Biochemist: The target is the Activator of Hsp90 ATPase homologue 1/2-like C-terminal domain-containing protein from a Bacteroidia bacterium, and the sequence may be just one domain of it.
Target sequence: MSTGFVISMKYVLYGSPKQVYEALTDSGAIEQWSNSKGTLEAKKEGDFNWFDGWASGTVVAVDKNKSLQFTWKASNWGKKTKESMVNIQLNDHAAGTEVILTHADLPNADEQKKHRNGWVDYVLDPLNDYFSFKMAAN
The binder is a nanobody, numbered, like the target, by simple count along its chain.
Starting binder sequence: QVQLVESGGGLVQSGDSLRLSCTASGRISLAINRGWYRQAPGKRRELVADIRPFAYINYADSVKGRFTISRDNTKDTVYLQMNSLKPEDTAVYYCNANSELLKLDYWGKGTQVTVSS

The two are predicted to dock like this:
Amino acid sequence: MSTGFVISMKYVLYGSPKQVYEALTDSGAIEQWSNSKGTLEAKKEGDFNWFDGWASGTVVAVDKNKSLQFTWKASNWGKKTKESMVNIQLNDHAAGTEVILTHADLPNADEQKKHRNGWVDYVLDPLNDYFSFKMAAN
Amino acid sequence: QVQLVESGGGLVQSGDSLRLSCTASGRISLAINRGWYRQAPGKRRELVADIRPFAYINYADSVKGRFTISRDNTKDTVYLQMNSLKPEDTAVYYCNANSELLKLDYWGKGTQVTVSS
Repeated sequence: MSTGFVISMKYVLYGSPKQVYEALTDSGAIEQWSNSKGTLEAKKEGDFNWFDGWASGTVVAVDKNKSLQFTWKASNWGKKTKESMVNIQLNDHAAGTEVILTHADLPNADEQKKHRNGWVDYVLDPLNDYFSFKMAAN
Repeated sequence: QVQLVESGGGLVQSGDSLRLSCTASGRISLAINRGWYRQAPGKRRELVADIRPFAYINYADSVKGRFTISRDNTKDTVYLQMNSLKPEDTAVYYCNANSELLKLDYWGKGTQVTVSS
């Protein structure tokens, strides 16, 4: 039985799956939408590090322009806390991309609530702000 | 060189509410901590509330249950909702943005909050 708490959500981003994949994995793009240092090396065993190291982990699997799977540990979690698992699936949508986000093995209900809000406030909304800004600048 | 601009201070009566806002003049890192501090005459500046990445929030014991901090990352703005104000909440309120990792520590000029009995 899973000991973790799970987030499952869908969110529409205003970029193509290729554009979203690049925004999530290119360090220049990550810096632009988050205004912080970050990496997500798109290969098995690649490094994951967002928000100047606040969130970190290891890339488990990638399917270019379609999906990313990586572990996630917040810097304030204790050393014995098991890393959680993020899965991001990118599907075509009329407005751009439908993202299916699953974040499993979160350590408790409080972290589940915080991370549900955090994904929207710190990642998904900023990504759409980033895509809307790029479209306006073109 | 980020500038932080506070607004919303003023003179109110005990029991009233105020909402403070703090807007950054440019894009501010989502990894940066945002907060409110206050300084009453003759006292040291003290933390009121801070909000850290992914909405990890701390409050001073004296304001818990009465004050709420929130953050709108798309507007680079932080809010402090202050309810049930007391005369002892009278102070200059400063907003702050900091990161130990980036070695950044920005302060606004402050906004006066005065609570009369």

Structural biologist: Every structure and every binding change we discuss is computed, from a model that judges predicted interfaces; nothing here has been measured.

Biochemist: Begin with Pro53Ile, in the binder's second binding loop, CDR2. If that variant were made, would it lose grip on the target?

Structural biologist: No, its grip is predicted to tighten. In the starting design, Pro53 rests only on the target's Trp54. Ile53 keeps that contact and adds the target's Phe51 and Tyr122. A likely reason is that the larger greasy side chain covers more of an aromatic surface. The gain comes despite losses elsewhere, including hydrogen bonds from the binder's Arg27 and Arg52. Pro53Ile is carried forward, so this candidate becomes the parent.

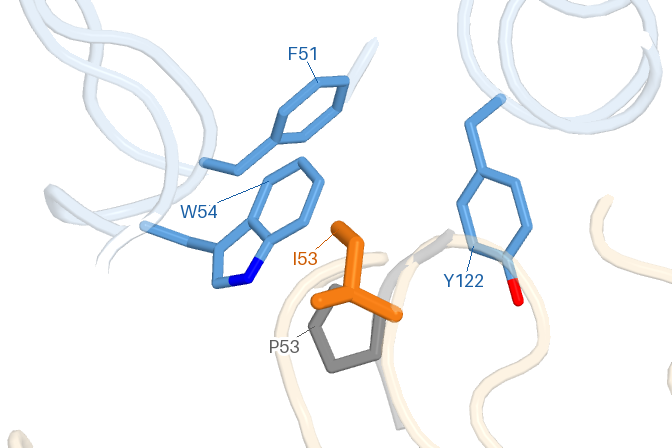
Close-up of Pro53Ile, with the old side chain in gray, the new one in orange, and the target's Phe51, Trp54 and Tyr122 in blue. These views use one predicted model apiece and draw its polar contacts as dashes; only those that persist from model to model count as bonds in the text.

Biochemist: Next door in CDR2 is Phe54. Say what Phe54Arg does to the interaction with the target.

Structural biologist: It is predicted to loosen it, by a wide margin. In the parent, Phe54 sits among the target's Phe51, Trp54, Trp72, His115, Gly118 and Tyr122. With Arg54, the model finds no placement it trusts, so any new contacts are unknown. My inference is that a charged side chain is a poor substitute for an aromatic one in such a greasy, ring-rich site. The parent stays as it was.

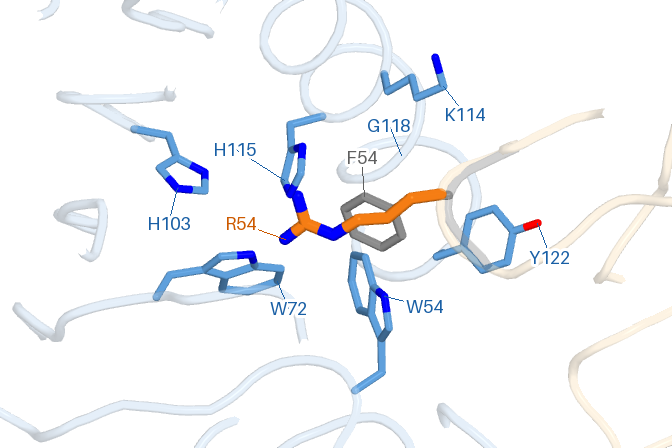
Close-up of Phe54Arg, laid onto the earlier design's pose, with the target's Trp54, Trp72, His103, Lys114, His115, Gly118 and Tyr122.

Biochemist: Ala55Ser, one step further along CDR2: keep or toss, binding-wise?

Structural biologist: Either; predicted binding is about the same. Ala55 only grazes the target's Lys114 and Tyr122, and Ser55 does likewise. A few contacts appear elsewhere, such as the binder's Arg71 against the target's Tyr122, without a notable benefit. Presumably a small polar group matters little where the side chain hardly meets the target. The replacement is not carried forward.

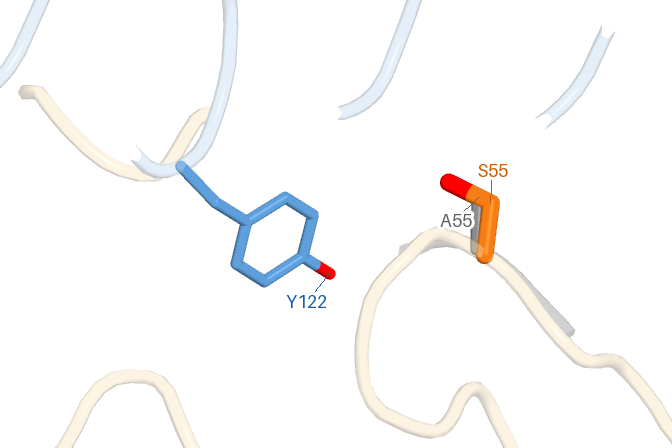
Close-up of Ala55Ser, with the target's Tyr122.

Biochemist: Now Tyr56Arg, at the far end of CDR2. Following that replacement, how does the binder compare with the parent in its binding to the target?

Structural biologist: It is predicted to bind far worse. Tyr56 in the parent lies against the target's Trp54, Asn76, Glu111 and Lys114, and hydrogen-bonds to Glu111. Arg56 holds no lasting contact with the target at all. Repulsion from the positively charged Lys114 may contribute, though the negatively charged Glu111 is also close by, so the contacts don't settle the cause. The parent keeps Tyr56.

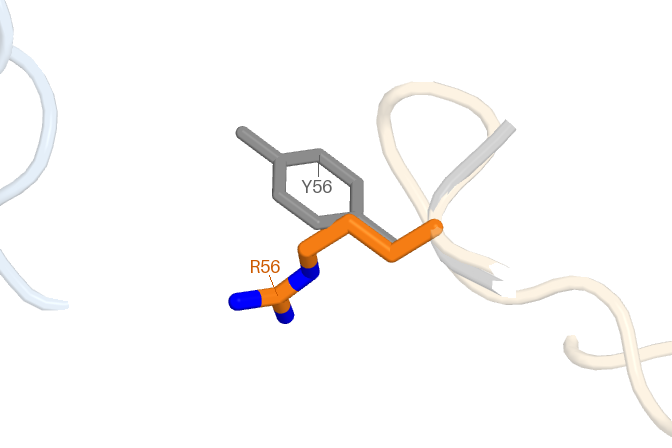
Close-up of Tyr56Arg, with the old binder laid onto the new pose and no target residue close enough to be drawn.

Biochemist: Back to position 54. I would like to ask, if you don't mind, whether Phe54Pro is bad news for the binding of the binder.

Structural biologist: Yes, it's bad news: the model expects much weaker binding. Phe54 has the same broad set of aromatic and neighboring contacts as before, while Pro54 yields no pose the model can stand behind. Proline is nonpolar, so greasiness alone doesn't seem to be enough; it is also smaller than phenylalanine and has no aromatic ring. Phe54 remains in the parent.

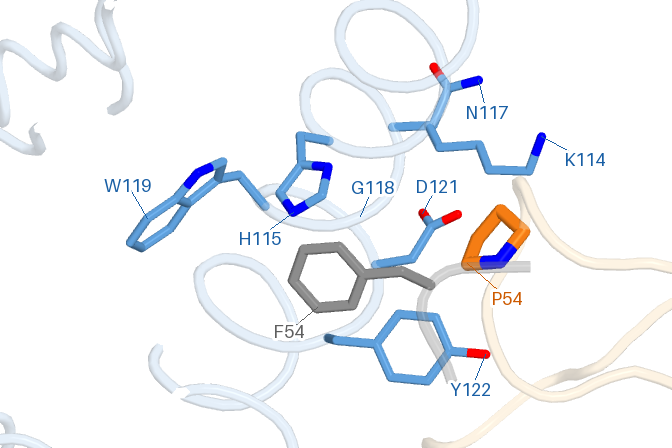
Close-up of Phe54Pro, laid onto the earlier design's pose, with the target's Lys114, His115, Asn117, Gly118, Trp119, Asp121 and Tyr122.

Biochemist: Methionine is long, flexible and greasy. Does Phe54Met hurt the binder's binding?

Structural biologist: Yes, it is predicted to hurt, though less severely than arginine or proline there. Met54 still meets the target's Trp54, Trp72 and Gly118, but gives up Phe51, His115 and Tyr122. The binder's Arg52 and Arg71 pick up contacts with Tyr122, which evidently don't make up the difference. The missing aromatic ring is a plausible reason. The parent is unchanged.

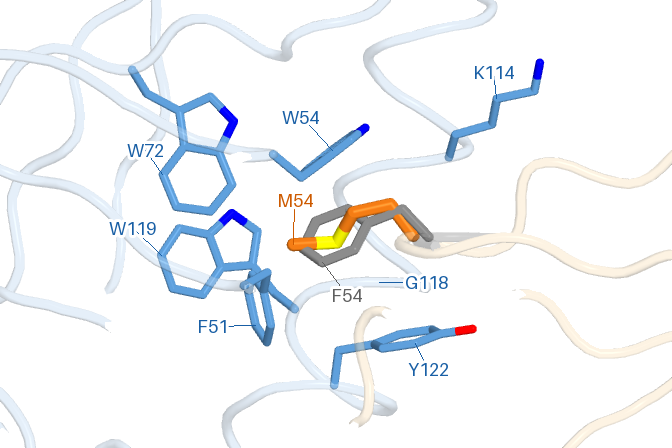
Close-up of Phe54Met in the Pro53Ile parent, with the target's Phe51, Trp54, Trp72, Lys114, Gly118, Trp119 and Tyr122.

Biochemist: Turn to CDR1, the first binding loop. If the Ala31Asn variant were made, would it lose grip on the target?

Structural biologist: Yes, its grip is predicted to loosen. Ala31 nestles against the target's Phe51 and Asp52. Asn31 stays on Phe51 and its side chain even gains a hydrogen bond to that residue's backbone, but the contact with Asp52 goes. Perhaps the bulkier, polar side chain costs more here than its new hydrogen bond returns. Ala31 stays.

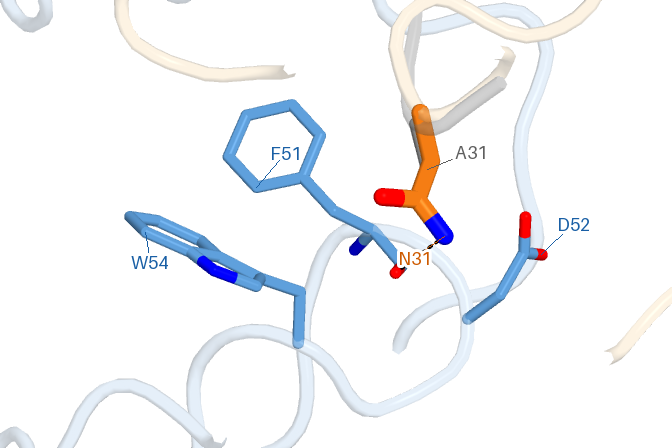
Close-up of Ala31Asn, with the target's Phe51, Asp52 and Trp54.

Biochemist: Its neighbor in CDR1 is Leu30. Say what Leu30Ala does to the interaction with the target.

Structural biologist: It tightens the interaction, according to the model. Leu30 touches the target's Ser34, Phe51, Tyr122 and Pro126, with a backbone-to-backbone hydrogen bond to Ser34. Ala30 drops all of those, and instead contacts Asn35 and bonds to it backbone to backbone. The smaller side chain may let the loop settle differently, but the contact list alone wouldn't have foretold a gain. The parent now carries Pro53Ile + Leu30Ala.

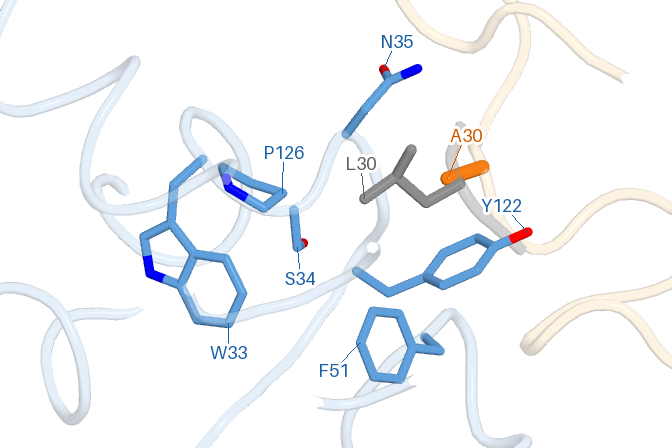
Close-up of Leu30Ala, with the target's Trp33, Ser34, Asn35, Phe51, Tyr122 and Pro126.

Biochemist: In CDR3, the third loop, there is Leu101Thr. Keep or toss, binding-wise?

Structural biologist: Either. Predicted binding is essentially unaffected. In this parent, Leu101 leans on the target's Trp54; Thr101 loses that and makes only a faint touch on Asp52. Swapping a greasy side chain for a smaller, more polar one with so little consequence suggests that this contact contributes little. Leu101 is retained in the parent.

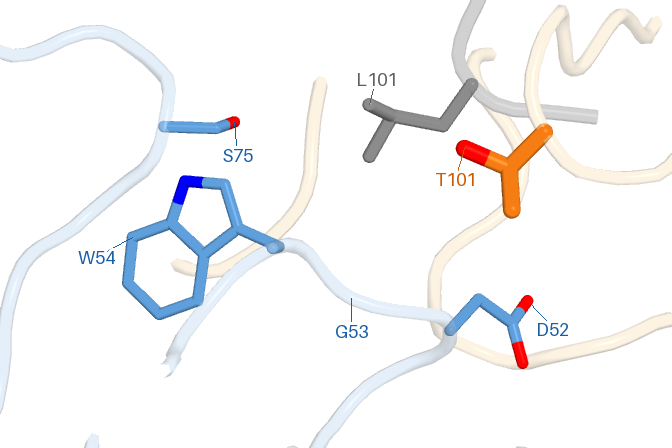
Close-up of Leu101Thr, with the target's Asp52, Gly53, Trp54 and Ser75.

Biochemist: Leucine hasn't been considered at position 54. Following Phe54Leu, how does the binder compare with the parent in its binding to the target?

Structural biologist: It is expected to bind worse. Leu54 holds on to the target's Trp54, His115, Gly118 and Tyr122 and adds Lys114, but loses Phe51 and Trp72. The binder's Ala30 also gains a contact with Tyr122. As with methionine, a greasy side chain keeps part of the site, yet the smaller, non-aromatic group seems unable to replace phenylalanine fully. The parent stands.

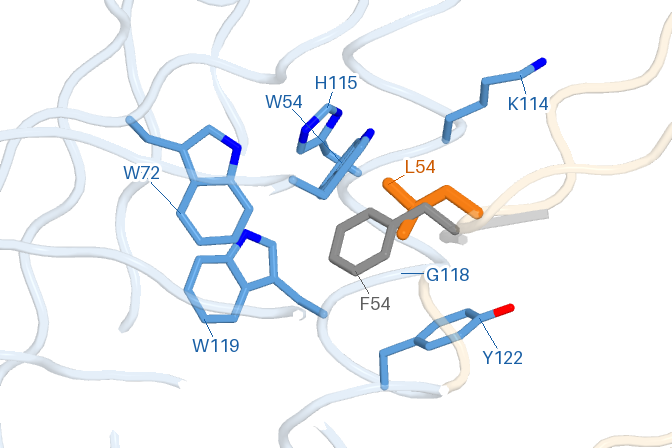
Close-up of Phe54Leu, with the target's Trp54, Trp72, Lys114, His115, Gly118, Trp119 and Tyr122.

Biochemist: Return to position 56, where the parent still has tyrosine. I would like to ask, if you don't mind, whether Tyr56Pro is bad news for the binding of the binder.

Structural biologist: No, it's good news, at least by prediction: binding improves. That is surprising on contacts alone. Tyr56 touches the target's Trp54, Asn76, Glu111 and Lys114 and hydrogen-bonds to Glu111, whereas Pro56 keeps only Lys114. In CDR1, Ser29 gains Ser36 but loses its hydrogen bond to the backbone of Asn35. The contacts don't explain the gain; they show only that tyrosine's larger set isn't essential. The parent becomes Pro53Ile + Leu30Ala + Tyr56Pro.

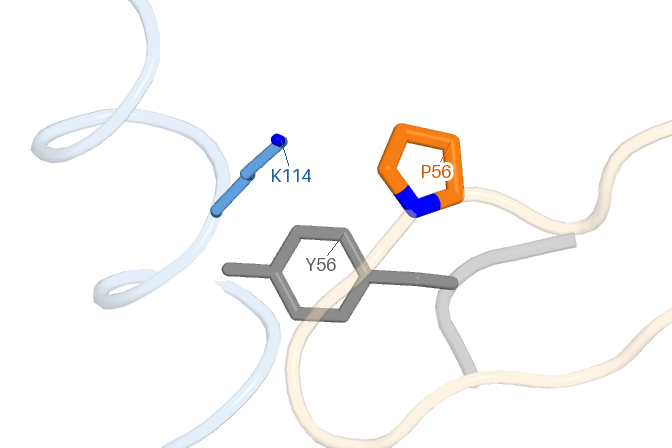
Close-up of Tyr56Pro, with the old binder laid onto the new pose and the target's Lys114.

Biochemist: With the parent changed, Phe54Met can be asked again. Does it hurt the binder's binding?

Structural biologist: Yes, predicted binding suffers here too. Met54 now keeps the target's Trp54, Trp72, Gly118 and Tyr122, losing Phe51 and His115. The binder's Arg27 gains a contact with Asn35, without rescuing the result. The preference for an aromatic side chain therefore seems to survive the changes at positions 30 and 56. Phe54 stays.

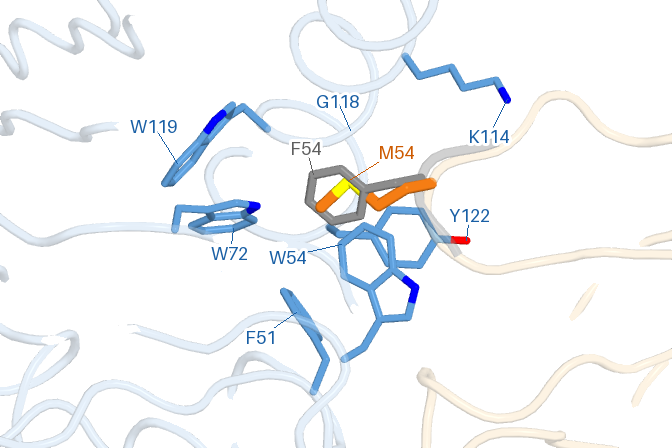
Close-up of Phe54Met in the parent carrying Pro53Ile, Leu30Ala and Tyr56Pro, with the target's Phe51, Trp54, Trp72, Lys114, Gly118, Trp119 and Tyr122.

Biochemist: Glutamine is similar in length to methionine, but polar. If the Phe54Gln variant were made, would it lose grip on the target?

Structural biologist: Yes, and the predicted loss is large. Phe54 keeps its full aromatic neighborhood in the parent; for Gln54 the model can't offer a reliable pose. Since methionine fares less badly, polarity is a reasonable suspect: an uncharged polar group still seems ill suited to this greasy site. The parent is not altered.

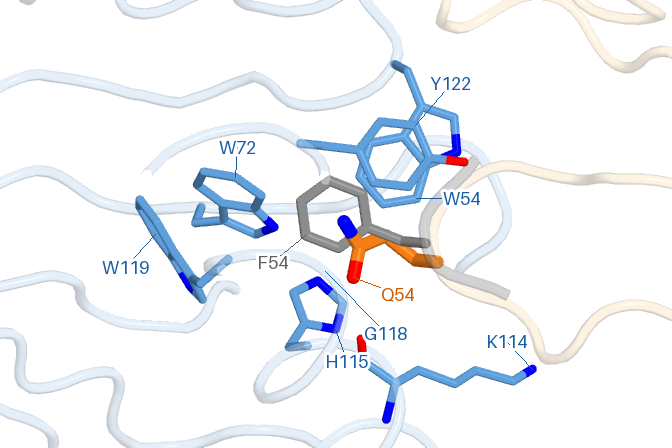
Close-up of Phe54Gln, laid onto the earlier design's pose, with the target's Trp54, Trp72, Lys114, His115, Gly118, Trp119 and Tyr122.

Biochemist: Asparagine is shorter still. Say what Phe54Asn does to the interaction with the target.

Structural biologist: It loosens the interaction greatly, by the model's reckoning. Again the contacts of Phe54 have no dependable replacement, because the placement of Asn54 is itself uncertain. Asparagine is both small and polar, two likely handicaps where phenylalanine fills a ring-lined site. The parent keeps Phe54.

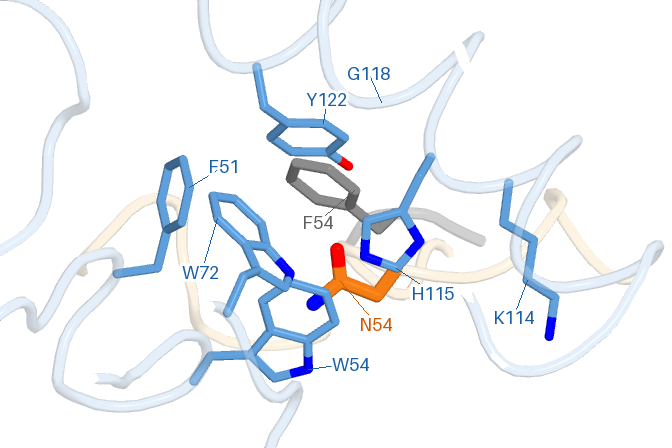
Close-up of Phe54Asn, laid onto the earlier design's pose, with the target's Phe51, Trp54, Trp72, Lys114, His115, Gly118 and Tyr122.

Biochemist: In CDR1, consider Ser29Gly: keep or toss, binding-wise?

Structural biologist: Either; the model sees no real difference. Ser29 sits on the target's Ser36 and hydrogen-bonds to Asp52, while Gly29, with no side chain to offer, just skims Asn35, Ser36 and Asp52. Nearby, Ala30 trades its backbone pairing with Asn35 for a backbone hydrogen bond to Ser36 and a contact with Tyr122, and Ala31 reaches Trp54. Those shifts may offset the loss. Ser29 remains.

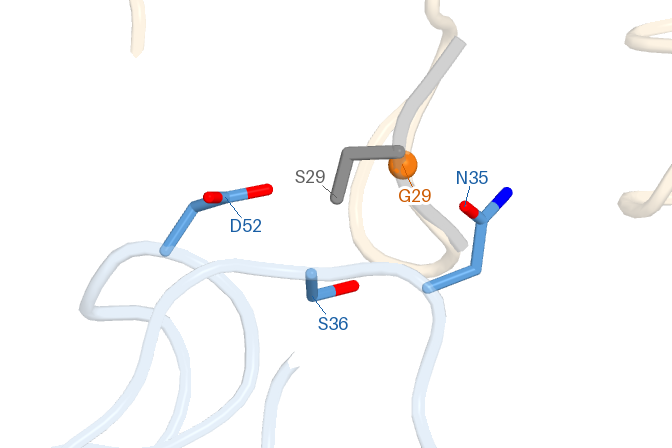
Close-up of Ser29Gly, with the target's Asn35, Ser36 and Asp52.

Biochemist: Position 53 now holds isoleucine. Following Ile53Val, how does the binder compare with the parent in its binding to the target?

Structural biologist: It is predicted to bind worse. Val53 touches the same target residues as Ile53, namely Phe51, Trp54 and Tyr122, and Phe54 even gains Trp119. The list of contacts therefore doesn't account for the drop. Valine is slightly smaller, so it may fill the space less well. Ile53 is kept.

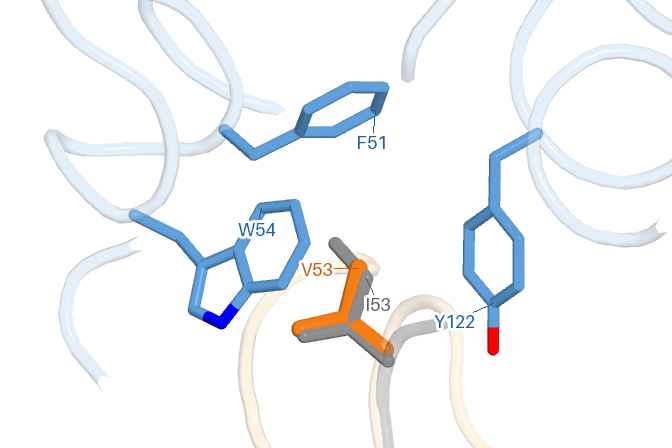
Close-up of Ile53Val, with the target's Phe51, Trp54 and Tyr122.

Biochemist: Which design is the overall best, then?

Structural biologist: The parent carrying Pro53Ile + Leu30Ala + Tyr56Pro. It is predicted to bind far better than the starting design, with a confidently modelled interface.
Final binder sequence: QVQLVESGGGLVQSGDSLRLSCTASGRISAAINRGWYRQAPGKRRELVADIRIFAPINYADSVKGRFTISRDNTKDTVYLQMNSLKPEDTAVYYCNANSELLKLDYWGKGTQVTVSS

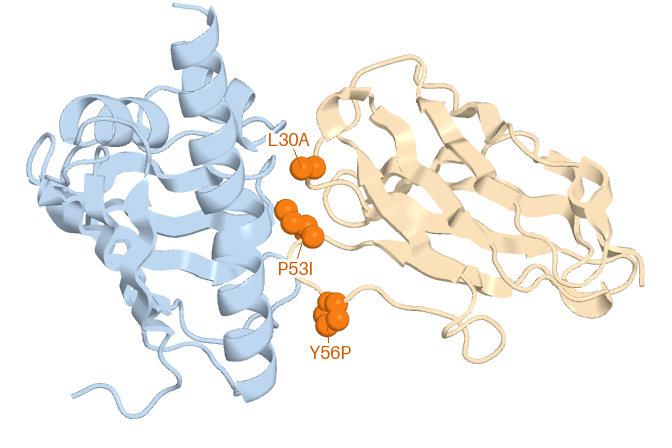
The whole final complex, with the target in pale blue, the binder in pale orange, and the side chains that differ from the start as orange spheres.

Biochemist: What does this target want from a binder?

Structural biologist: The predictions favor a greasy CDR2 centered on Phe54, set among the target's Phe51, Trp54, Trp72, His115, Gly118 and Tyr122. Leucine and methionine partly serve there; arginine, glutamine, asparagine and proline fare much worse. Beside it, position 53 favors isoleucine, which outdoes both proline and valine against Phe51, Trp54 and Tyr122.

At position 56, near the target's Lys114, proline is favored over tyrosine, and arginine is best avoided, though it was judged before Leu30Ala joined the parent. In CDR1, small alanines are favored: Ala30 over leucine, beside Asn35, and Ala31 over asparagine, against Phe51.

Positions 29, 55 and 101 look tolerant of the single changes considered, so they are less promising places to seek large gains. Contact lists also deserve caution: Tyr56Pro sheds contacts yet is predicted to improve binding, while Ile53Val keeps its own and is predicted to weaken it. Whether any of these designs truly binds remains unknown.